# Side-chain swaps in a minibinder against a rabbit odorant-binding protein

The target is odorant-binding protein isoform X3 from Oryctolagus cuniculus.

Target sequence: MVMKMTVTKALLLALTVGVACADVDPAQLSGPWRTSAMASDNLEMILEGGPLRMLFREMECNEECNALNVFFYVKKNEVCTPHRVVAQKNADGIYTTDFEGQTSFQFQELDPVRQIVFLSNMASDGTTSRLSFLVDTCPP

Starting binder sequence: EIEVMIELKTNKGKKYYFVLIAENEDEKKELLKEFPYIAIIFIKALKKESGEDMSDEELKKMLEQAIEQLIEEEEEENQ

Structure prediction before any mutation:
Amino acid sequence: MVMKMTVTKALLLALTVGVACADVDPAQLSGPWRTSAMASDNLEMILEGGPLRMLFREMECNEECNALNVFFYVKKNEVCTPHRVVAQKNADGIYTTDFEGQTSFQFQELDPVRQIVFLSNMASDGTTSRLSFLVDTCPP
Amino acid sequence: EIEVMIELKTNKGKKYYFVLIAENEDEKKELLKEFPYIAIIFIKALKKESGEDMSDEELKKMLEQAIEQLIEEEEEENQ
């Protein structure tokens, strides 16, 4: 039962975020972040070379926290290519940017040092994709 | 850097794909142990509603058993 209580607490946090009232404090997003897990229901998105297979490295909120600078790498043919995007935050706490078409994402705090990123993309040809990432902050 | 790819297939054939990225074997072991409940969060976000034939608890138990078996097999190989 102890393990069940731990899992239930995590599941309740996920359900609470999904009920539309939970925003991540933007100040928590500034700093170094590293991708430690990702998921998709599409094999092509998870394979190396996928343009949305993002290896996060750093995020920086502007002073008003209505925009987020996101630094990440995409690995293709054994080469990590750096990318920097600026995403605007809307009233629902969803960040949007132009990257590989129209990209939107939002955060769910797992604990003080880990976030989950839920990402949706619509490519210029109308194809939609969804990924999820676990990102960890880099301690000292 | 260590990558682990995991494919989960439900009873009706729905597939979910995961990549775990760890800096060393100790991080990999800890990530694998925690991953089943994180995977449920990922699956719920990727779910489109229909076609799902397993509950969150059933999926979690299947992931836990697969991860435990993977860890045991690696420990036996290191013996």

All structures and outcomes described here are computed predictions, and none comes from an experiment.

## Phe18 to alanine, Lys48 to asparagine

With alanine in place of Phe18 and asparagine in place of Lys48, the binder's hold on the target is predicted to loosen. Ala18 still meets target Ala39, while Asn48 ends both the contact and the like-charge pairing with target Arg130. The binder shifts, losing packing at target Ala37 and Phe118, which may outweigh any electrostatic relief. The starting design remains the baseline.

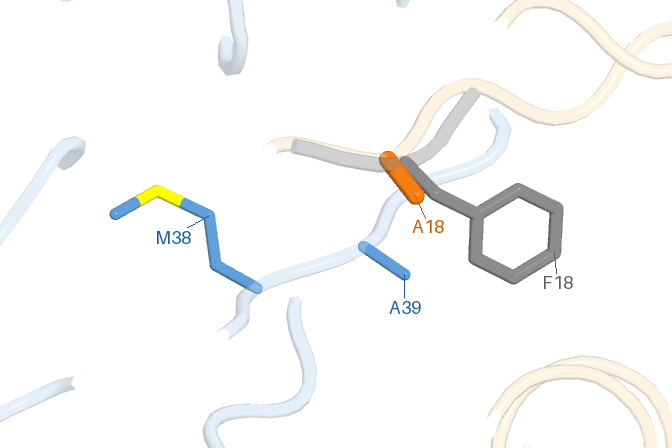
Alanine in place of Phe18 beside target Met38 and Ala39, with the old side chain gray, the new one orange and target residues blue. In every panel, a dashed line is a polar contact in that particular model; a bond that most other predictions lack is treated as absent in the text.

## Val19 to isoleucine, Phe42 to methionine

Carrying isoleucine in place of Val19 and methionine in place of Phe42, the binder forms a stronger predicted interaction than the baseline. Ile19, on the second strand, keeps the backbone hydrogen bond to target Met38 and the contact with target Ile46. Met42, on the helix, occupies the same largely hydrophobic patch as phenylalanine and adds a backbone hydrogen bond to target Ser132. A flexible side chain may fit there more easily, although neither swap is isolated. Both enter the baseline.

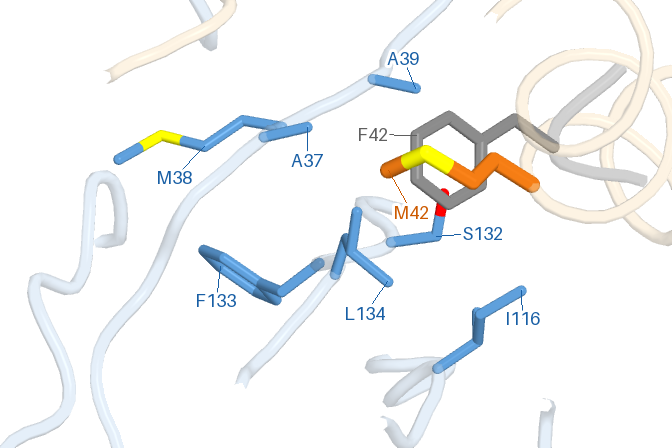
Methionine in place of Phe42, among target Ala37, Met38, Ala39, Ile116, Ser132, Phe133 and Leu134.

## Phe35 to isoleucine, Leu46 to glutamate

For predicted binding, isoleucine in place of Phe35 with glutamate in place of Leu46 is inconsequential. Either residue at helix position 35 only grazes target Ala37. Glu46 gives up leucine's contacts with target Ser40 and Arg130 and sits near the like charge of target Asp41. The contacts do not explain why this is tolerated, and the baseline stands.

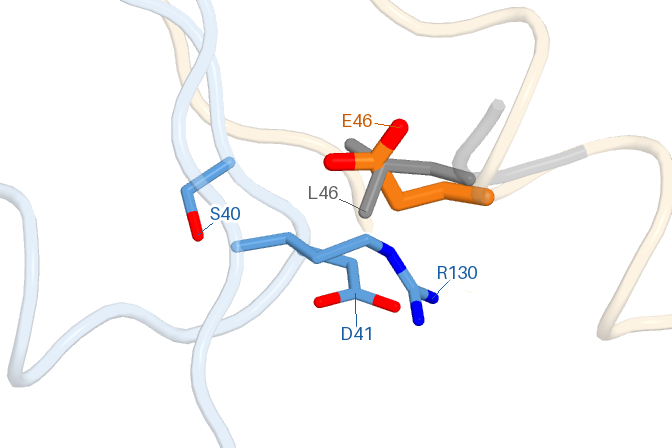
Glutamate in place of Leu46, beside target Ser40, Asp41 and Arg130.

## Met5 to phenylalanine, Glu27 to alanine

The expected effect of phenylalanine in place of Met5 and alanine in place of Glu27 is that binding gets neither stronger nor weaker. On the first strand, Phe5 rests against target Leu43 and Ile46, which methionine hardly reaches. Ala27 forfeits a salt bridge to target Arg34. Gain and loss may cancel, or both may be minor, and neither swap is kept.

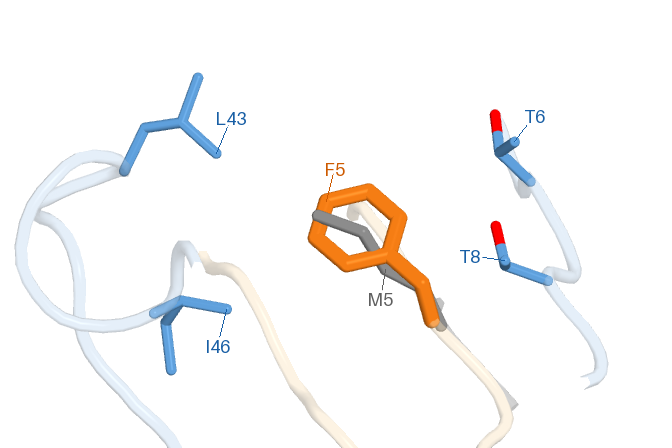
Phenylalanine in place of Met5 near target Thr6, Thr8, Leu43 and Ile46, with the old binder superimposed.

## Ile43 and Glu49 to methionine

Provided methionine stands in place of both Ile43 and Glu49, the binder's hold is expected to loosen. Met43 has no lasting partner, and Met49 trades a salt bridge with target Arg130 for packing against target Phe118, Leu119 and Arg130. The helix gains contacts near the target's amino terminus but loses others at target Leu110 and Ile116, apparently a poor exchange. The baseline is unchanged.

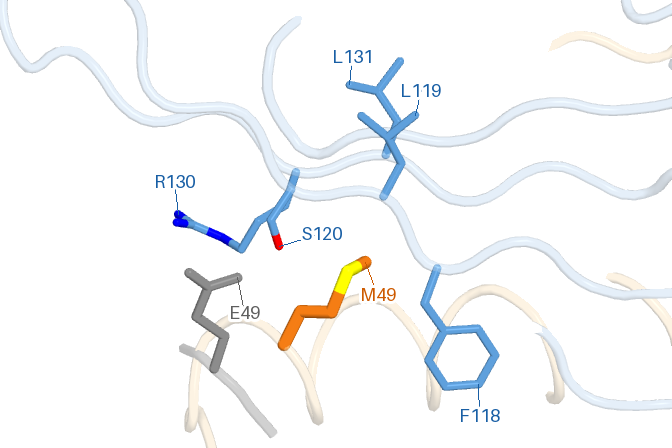
Methionine in place of Glu49 near target Phe118, Leu119 and Arg130, with the old binder superimposed.

## Leu46 to isoleucine, Glu49 to aspartate

Carrying isoleucine in place of Leu46 and aspartate in place of Glu49, the binder matches the baseline in predicted binding. Ile46 touches target Ser40, Asp41 and Arg130 as leucine does, and the shorter acid still forms the salt bridge to that arginine. Preserving the chemistry seems sufficient here, but the variant is not adopted.

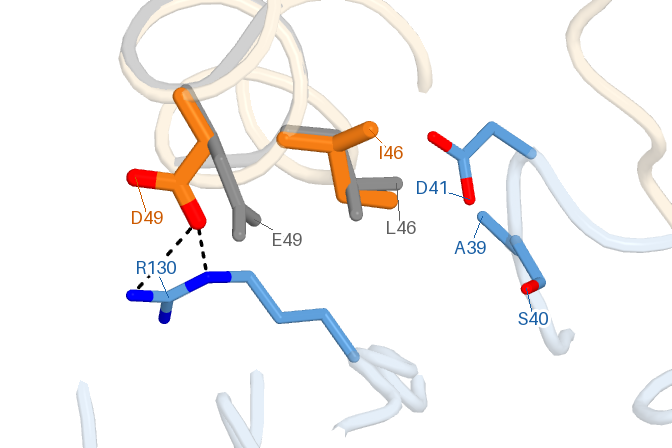
Isoleucine in place of Leu46 and aspartate in place of Glu49 near target Ser40, Asp41 and Arg130, with the old binder superimposed.

## Glu3 to leucine, Met42 to phenylalanine

For predicted binding, leucine in place of Glu3 with phenylalanine in place of Met42 is very harmful. Uncharged Leu3 cannot keep the salt bridge to target Arg53, and Phe42 covers the same patch without the hydrogen bond to target Ser132. Binder Lys14 also parts from target Asp41. These combined polar losses plausibly explain the large decline, and the variant is discarded.

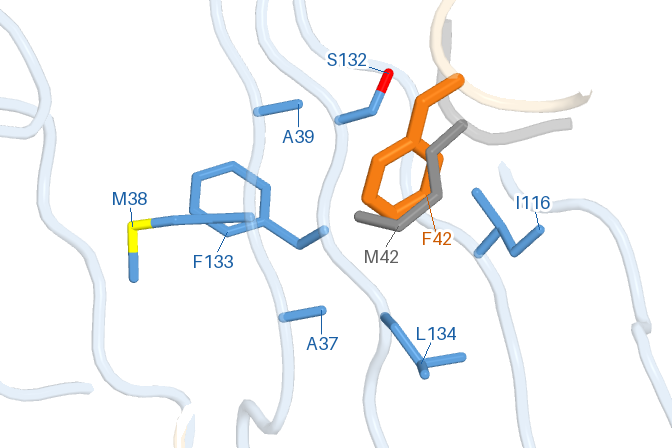
Phenylalanine in place of Met42, among target Ala37, Met38, Ala39, Ile116, Ser132, Phe133 and Leu134.

## Lys44 and Glu49 to tryptophan

The expected effect of tryptophan in place of both Lys44 and Glu49 is weaker binding. Both rings reach target Phe118 and other residues, but the hydrogen bond to target Gln108 and the salt bridge to target Arg130 disappear. The displaced helix also loses contacts at target Leu110 and Ile116. Added bulk does not appear to compensate, so the baseline stays.

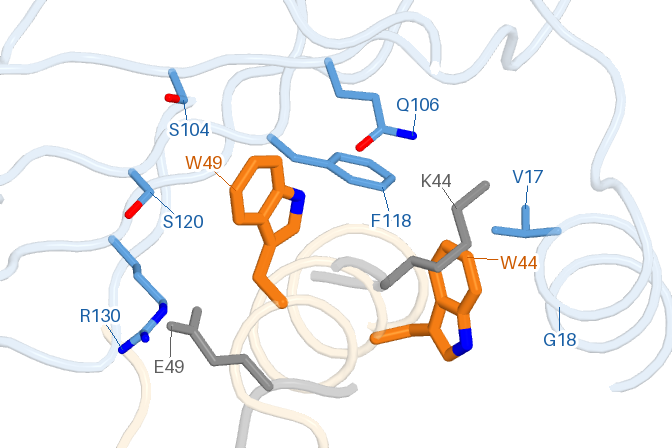
Tryptophan in place of Lys44 and Glu49 near target Gly18, Ser104, Phe118, Ser120 and Arg130, with the old binder superimposed.

## Tyr16 to glutamate, Ile41 to lysine

With glutamate in place of Tyr16 and lysine in place of Ile41, the binder's hold is predicted to loosen greatly. Glu16 stays against target Asp41, setting one acid beside another, and binder Lys14 loses its salt bridge there. Lys41 only skims the hydrophobic surface around target Ile116, where isoleucine makes firm contact. Either new charge could be responsible, and neither is kept.

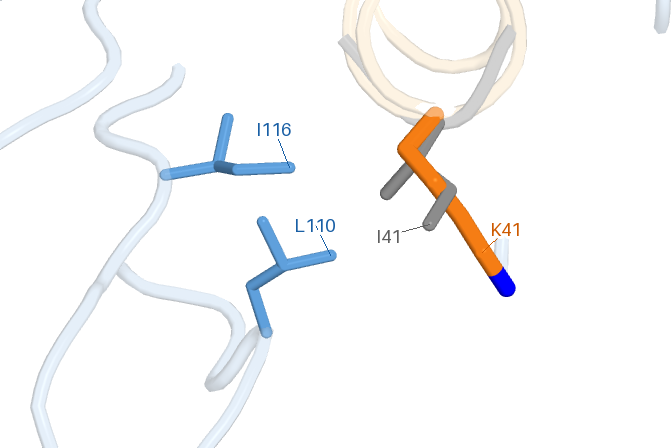
Lysine in place of Ile41 near target Leu110 and Ile116, with the old binder superimposed.

## Ile21 to glutamate, Tyr37 to proline

Carrying glutamate in place of Ile21 and proline in place of Tyr37, the binder forms a modelled interaction about as strong as the baseline's. Glu21 retains the backbone hydrogen bond to target Ser36 and adds a salt bridge to target Arg53. Pro37 loses a glancing contact with target Leu110. Proline's usual cost in a helix might offset the new bridge. Neither swap goes forward.

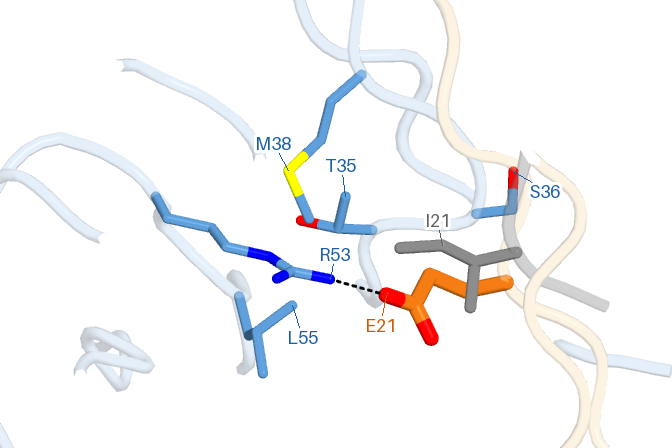
Glutamate in place of Ile21, beside target Thr35, Ser36, Met38, Arg53 and Leu55.

## Met42 to isoleucine, Leu46 to phenylalanine

For computed binding, isoleucine in place of Met42 with phenylalanine in place of Leu46 is harmful. Ile42 loses target Ala37, Met38, Phe133 and Leu134, along with the hydrogen bond to target Ser132. Phe46 leaves target Asp41 and picks up target Ala39 and Leu131. The shorter, branched isoleucine probably fills methionine's site poorly, though Phe46 may contribute. The baseline is retained.

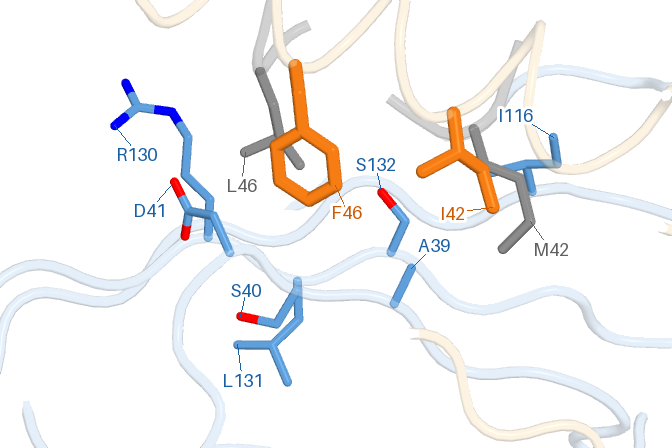
Isoleucine in place of Met42 and phenylalanine in place of Leu46 near target Ala39, Ile116, Arg130 and Ser132, with the old binder superimposed.

## Glu3 to proline, Tyr17 to leucine

The predicted effect of proline in place of Glu3 and leucine in place of Tyr17 is that binding weakens. Pro3 removes the salt bridge to target Arg53 and may disturb the first strand. Leu17 keeps the backbone hydrogen bond to target Ser40 but exchanges target Asp41 and Asn42 for Leu47. The two effects cannot be separated, and both swaps are dropped.

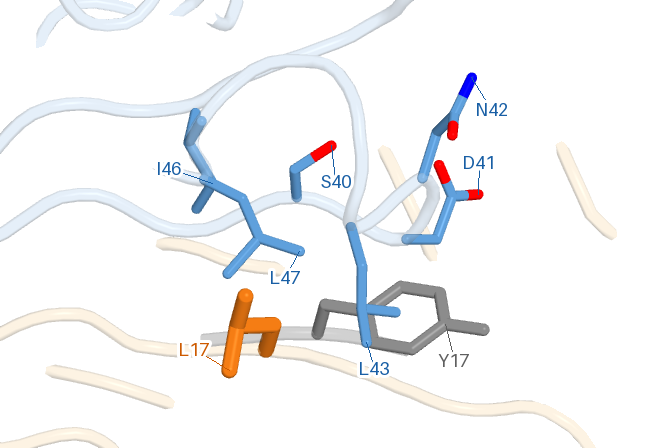
Leucine in place of Tyr17, beside target Ser40, Asp41, Asn42, Leu43, Ile46 and Leu47.

## Tyr17 to asparagine, Met42 to tyrosine

Provided asparagine stands in place of Tyr17 and tyrosine in place of Met42, the binder's hold is expected to loosen sharply. Asn17 preserves the backbone pairing but otherwise touches only target Leu43. Tyr42 hydrogen-bonds to the backbone of target Ser40 while leaving much of methionine's patch, and binder Lys14 and Tyr16 lose target Asp41. Reduced coverage by both strand and helix is the probable cause. The baseline stands.

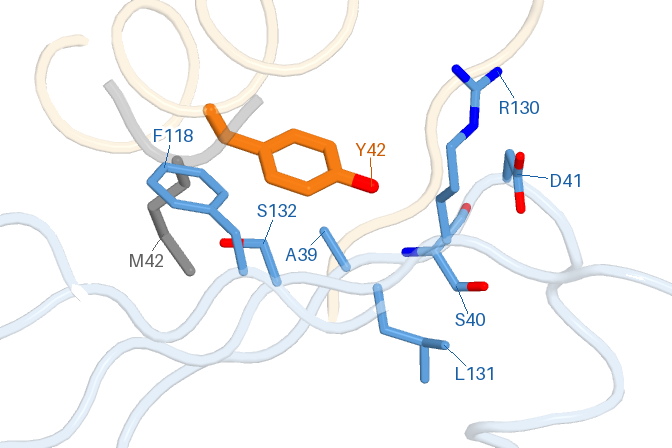
Tyrosine in place of Met42 near target Ala39, Ser40, Asp41 and Ser132, with the old binder superimposed.

## Tyr16 to phenylalanine, Leu31 to histidine

Carrying phenylalanine in place of Tyr16 and histidine in place of Leu31, the binder is predicted to bind about as well as the baseline. Phe16 still lies against target Asp41, suggesting that the hydroxyl is dispensable. His31 replaces leucine's faint contacts with a hydrogen bond to the backbone of target Ser36, without evident benefit. The variant is set aside.

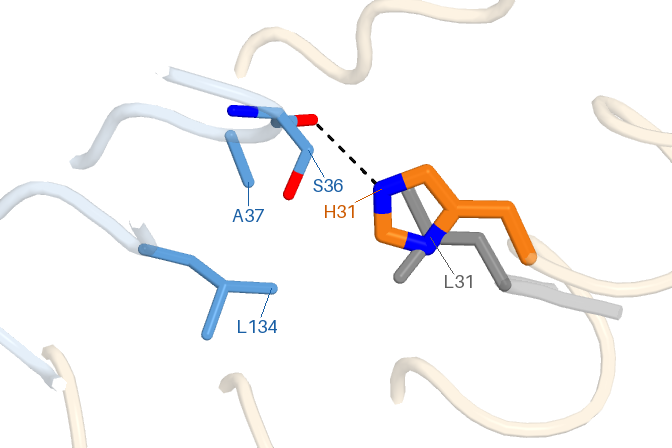
Histidine in place of Leu31, beside target Ser36, Ala37 and Leu134.

## Leu20 to isoleucine, Met42 to phenylalanine

For modelled binding, isoleucine in place of Leu20 with phenylalanine in place of Met42 is harmful. Strand position 20 merely brushes target Ser36 and Ala37 either way. Phe42 again lacks the hydrogen bond to target Ser132, and binder Lys44 loses its bond to target Gln108. This adds to the inference that methionine suits position 42, and the baseline is unchanged.

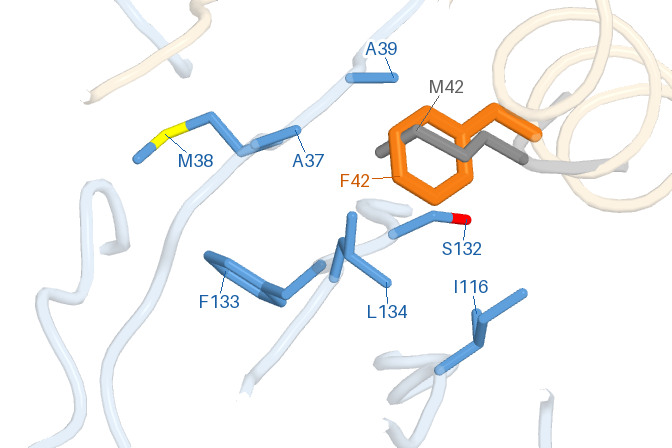
Phenylalanine in place of Met42, with target Ala37, Met38, Ala39, Ile116, Ser132, Phe133 and Leu134.

## Lys14 to glutamine, Tyr16 to asparagine

The expected effect of glutamine in place of Lys14 and asparagine in place of Tyr16 is much weaker binding. Both original residues engage Asp41 in a target loop. Neutral Gln14 loses the salt bridge, and the small Asn16 scarcely reaches the loop. The binder shifts, suggesting that charge and ring together help anchor it. Neither swap is kept.

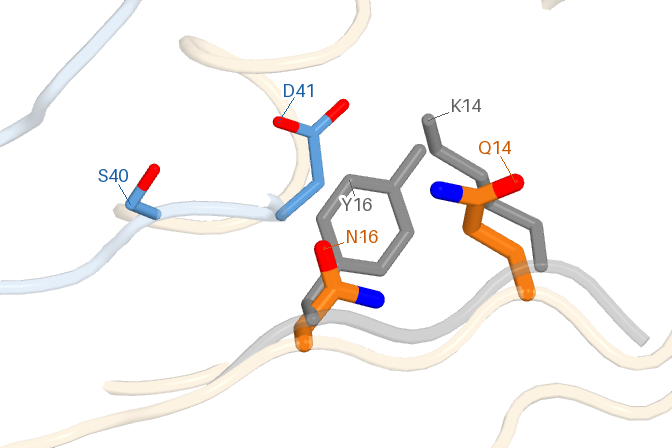
Glutamine in place of Lys14 and asparagine in place of Tyr16 near target Ser40 and Asp41, with the old binder superimposed.

## Ile19 to leucine, Glu27 to lysine

With leucine in place of Ile19 and lysine in place of Glu27, the binder's grip is predicted to hold steady. Leu19 keeps the backbone hydrogen bond while its side chain moves from target Ile46 to target Met38. Binder positions 23 and 27 both lose salt bridges to target Arg34, which therefore seem to contribute little. The baseline stays.

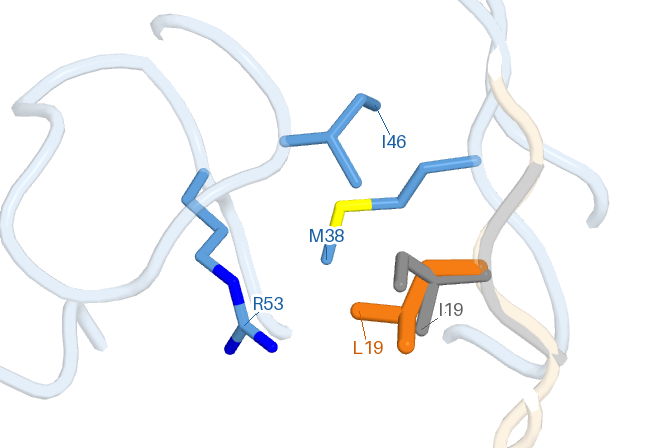
Leucine in place of Ile19, beside target Met38, Ile46 and Arg53.

## Leu20 to isoleucine, Ser50 to asparagine

Carrying isoleucine in place of Leu20 and asparagine in place of Ser50, the binder forms a stronger predicted interaction than the baseline. Ile20 remains marginal to the interface, whereas Asn50 hydrogen-bonds to target Asp41 from a helix position where serine has no stable partner. Binder Leu31 also settles against target Leu134. The longer amide side chain is a plausible source of the gain, though it is not tested alone. Both swaps are kept.

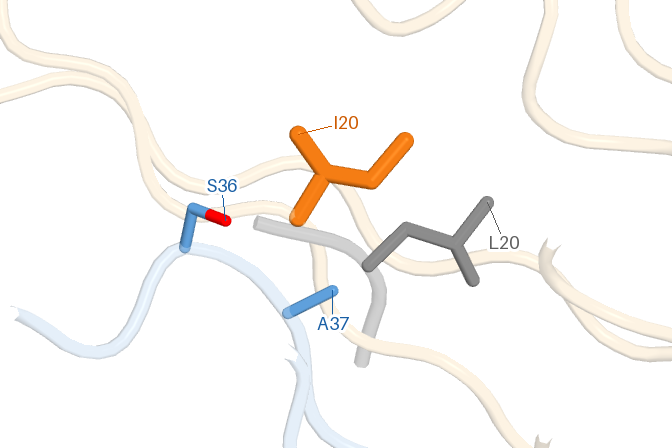
Isoleucine in place of Leu20, beside target Ser36 and Ala37.

## The final design and what the target favors

The best design has isoleucine in place of both Val19 and Leu20, methionine in place of Phe42 and asparagine in place of Ser50. It is predicted to bind far better than the starting design, with a confidently modelled interface.

Final binder sequence: EIEVMIELKTNKGKKYYFIIIAENEDEKKELLKEFPYIAIIMIKALKKENGEDMSDEELKKMLEQAIEQLIEEEEEENQ

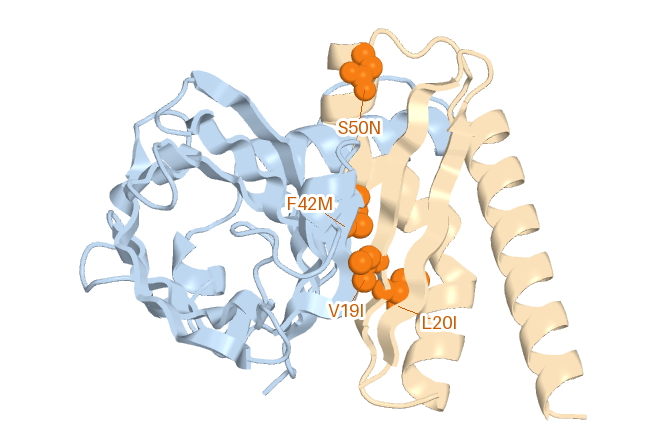
The whole final complex, with the target pale blue, the binder pale orange and side chains that differ from the start as orange spheres.

The predictions favor a binder strand whose positions 17, 19 and 21 pair through the backbone with target Ser40, Met38 and Ser36, alongside a helix covering the neighboring hydrophobic surface. Because the swaps come in pairs, individual preferences are inferences. The helix fares best with methionine at 42, supported by hydrophobic Ile38 and Ile41 against target Leu110, Leu134 and Ile116.

Around target Asp41, the predictions favor a binder with a positive charge at 14, an aromatic ring at 16, tyrosine at 17 and asparagine at 50. They also favor acids at 3 and 49, facing target Arg53 and Arg130, and lysine at 44, facing target Gln108. Binder positions 27 and 46 appear more tolerant.

The changes to avoid, judging by these predictions, are aromatic residues or isoleucine at binder position 42, lysine at 41, loss of the rings at 16 to 18, loss of the charges at 3 and 14, and large hydrophobic residues at 49, whose new contacts come with the loss of established ones.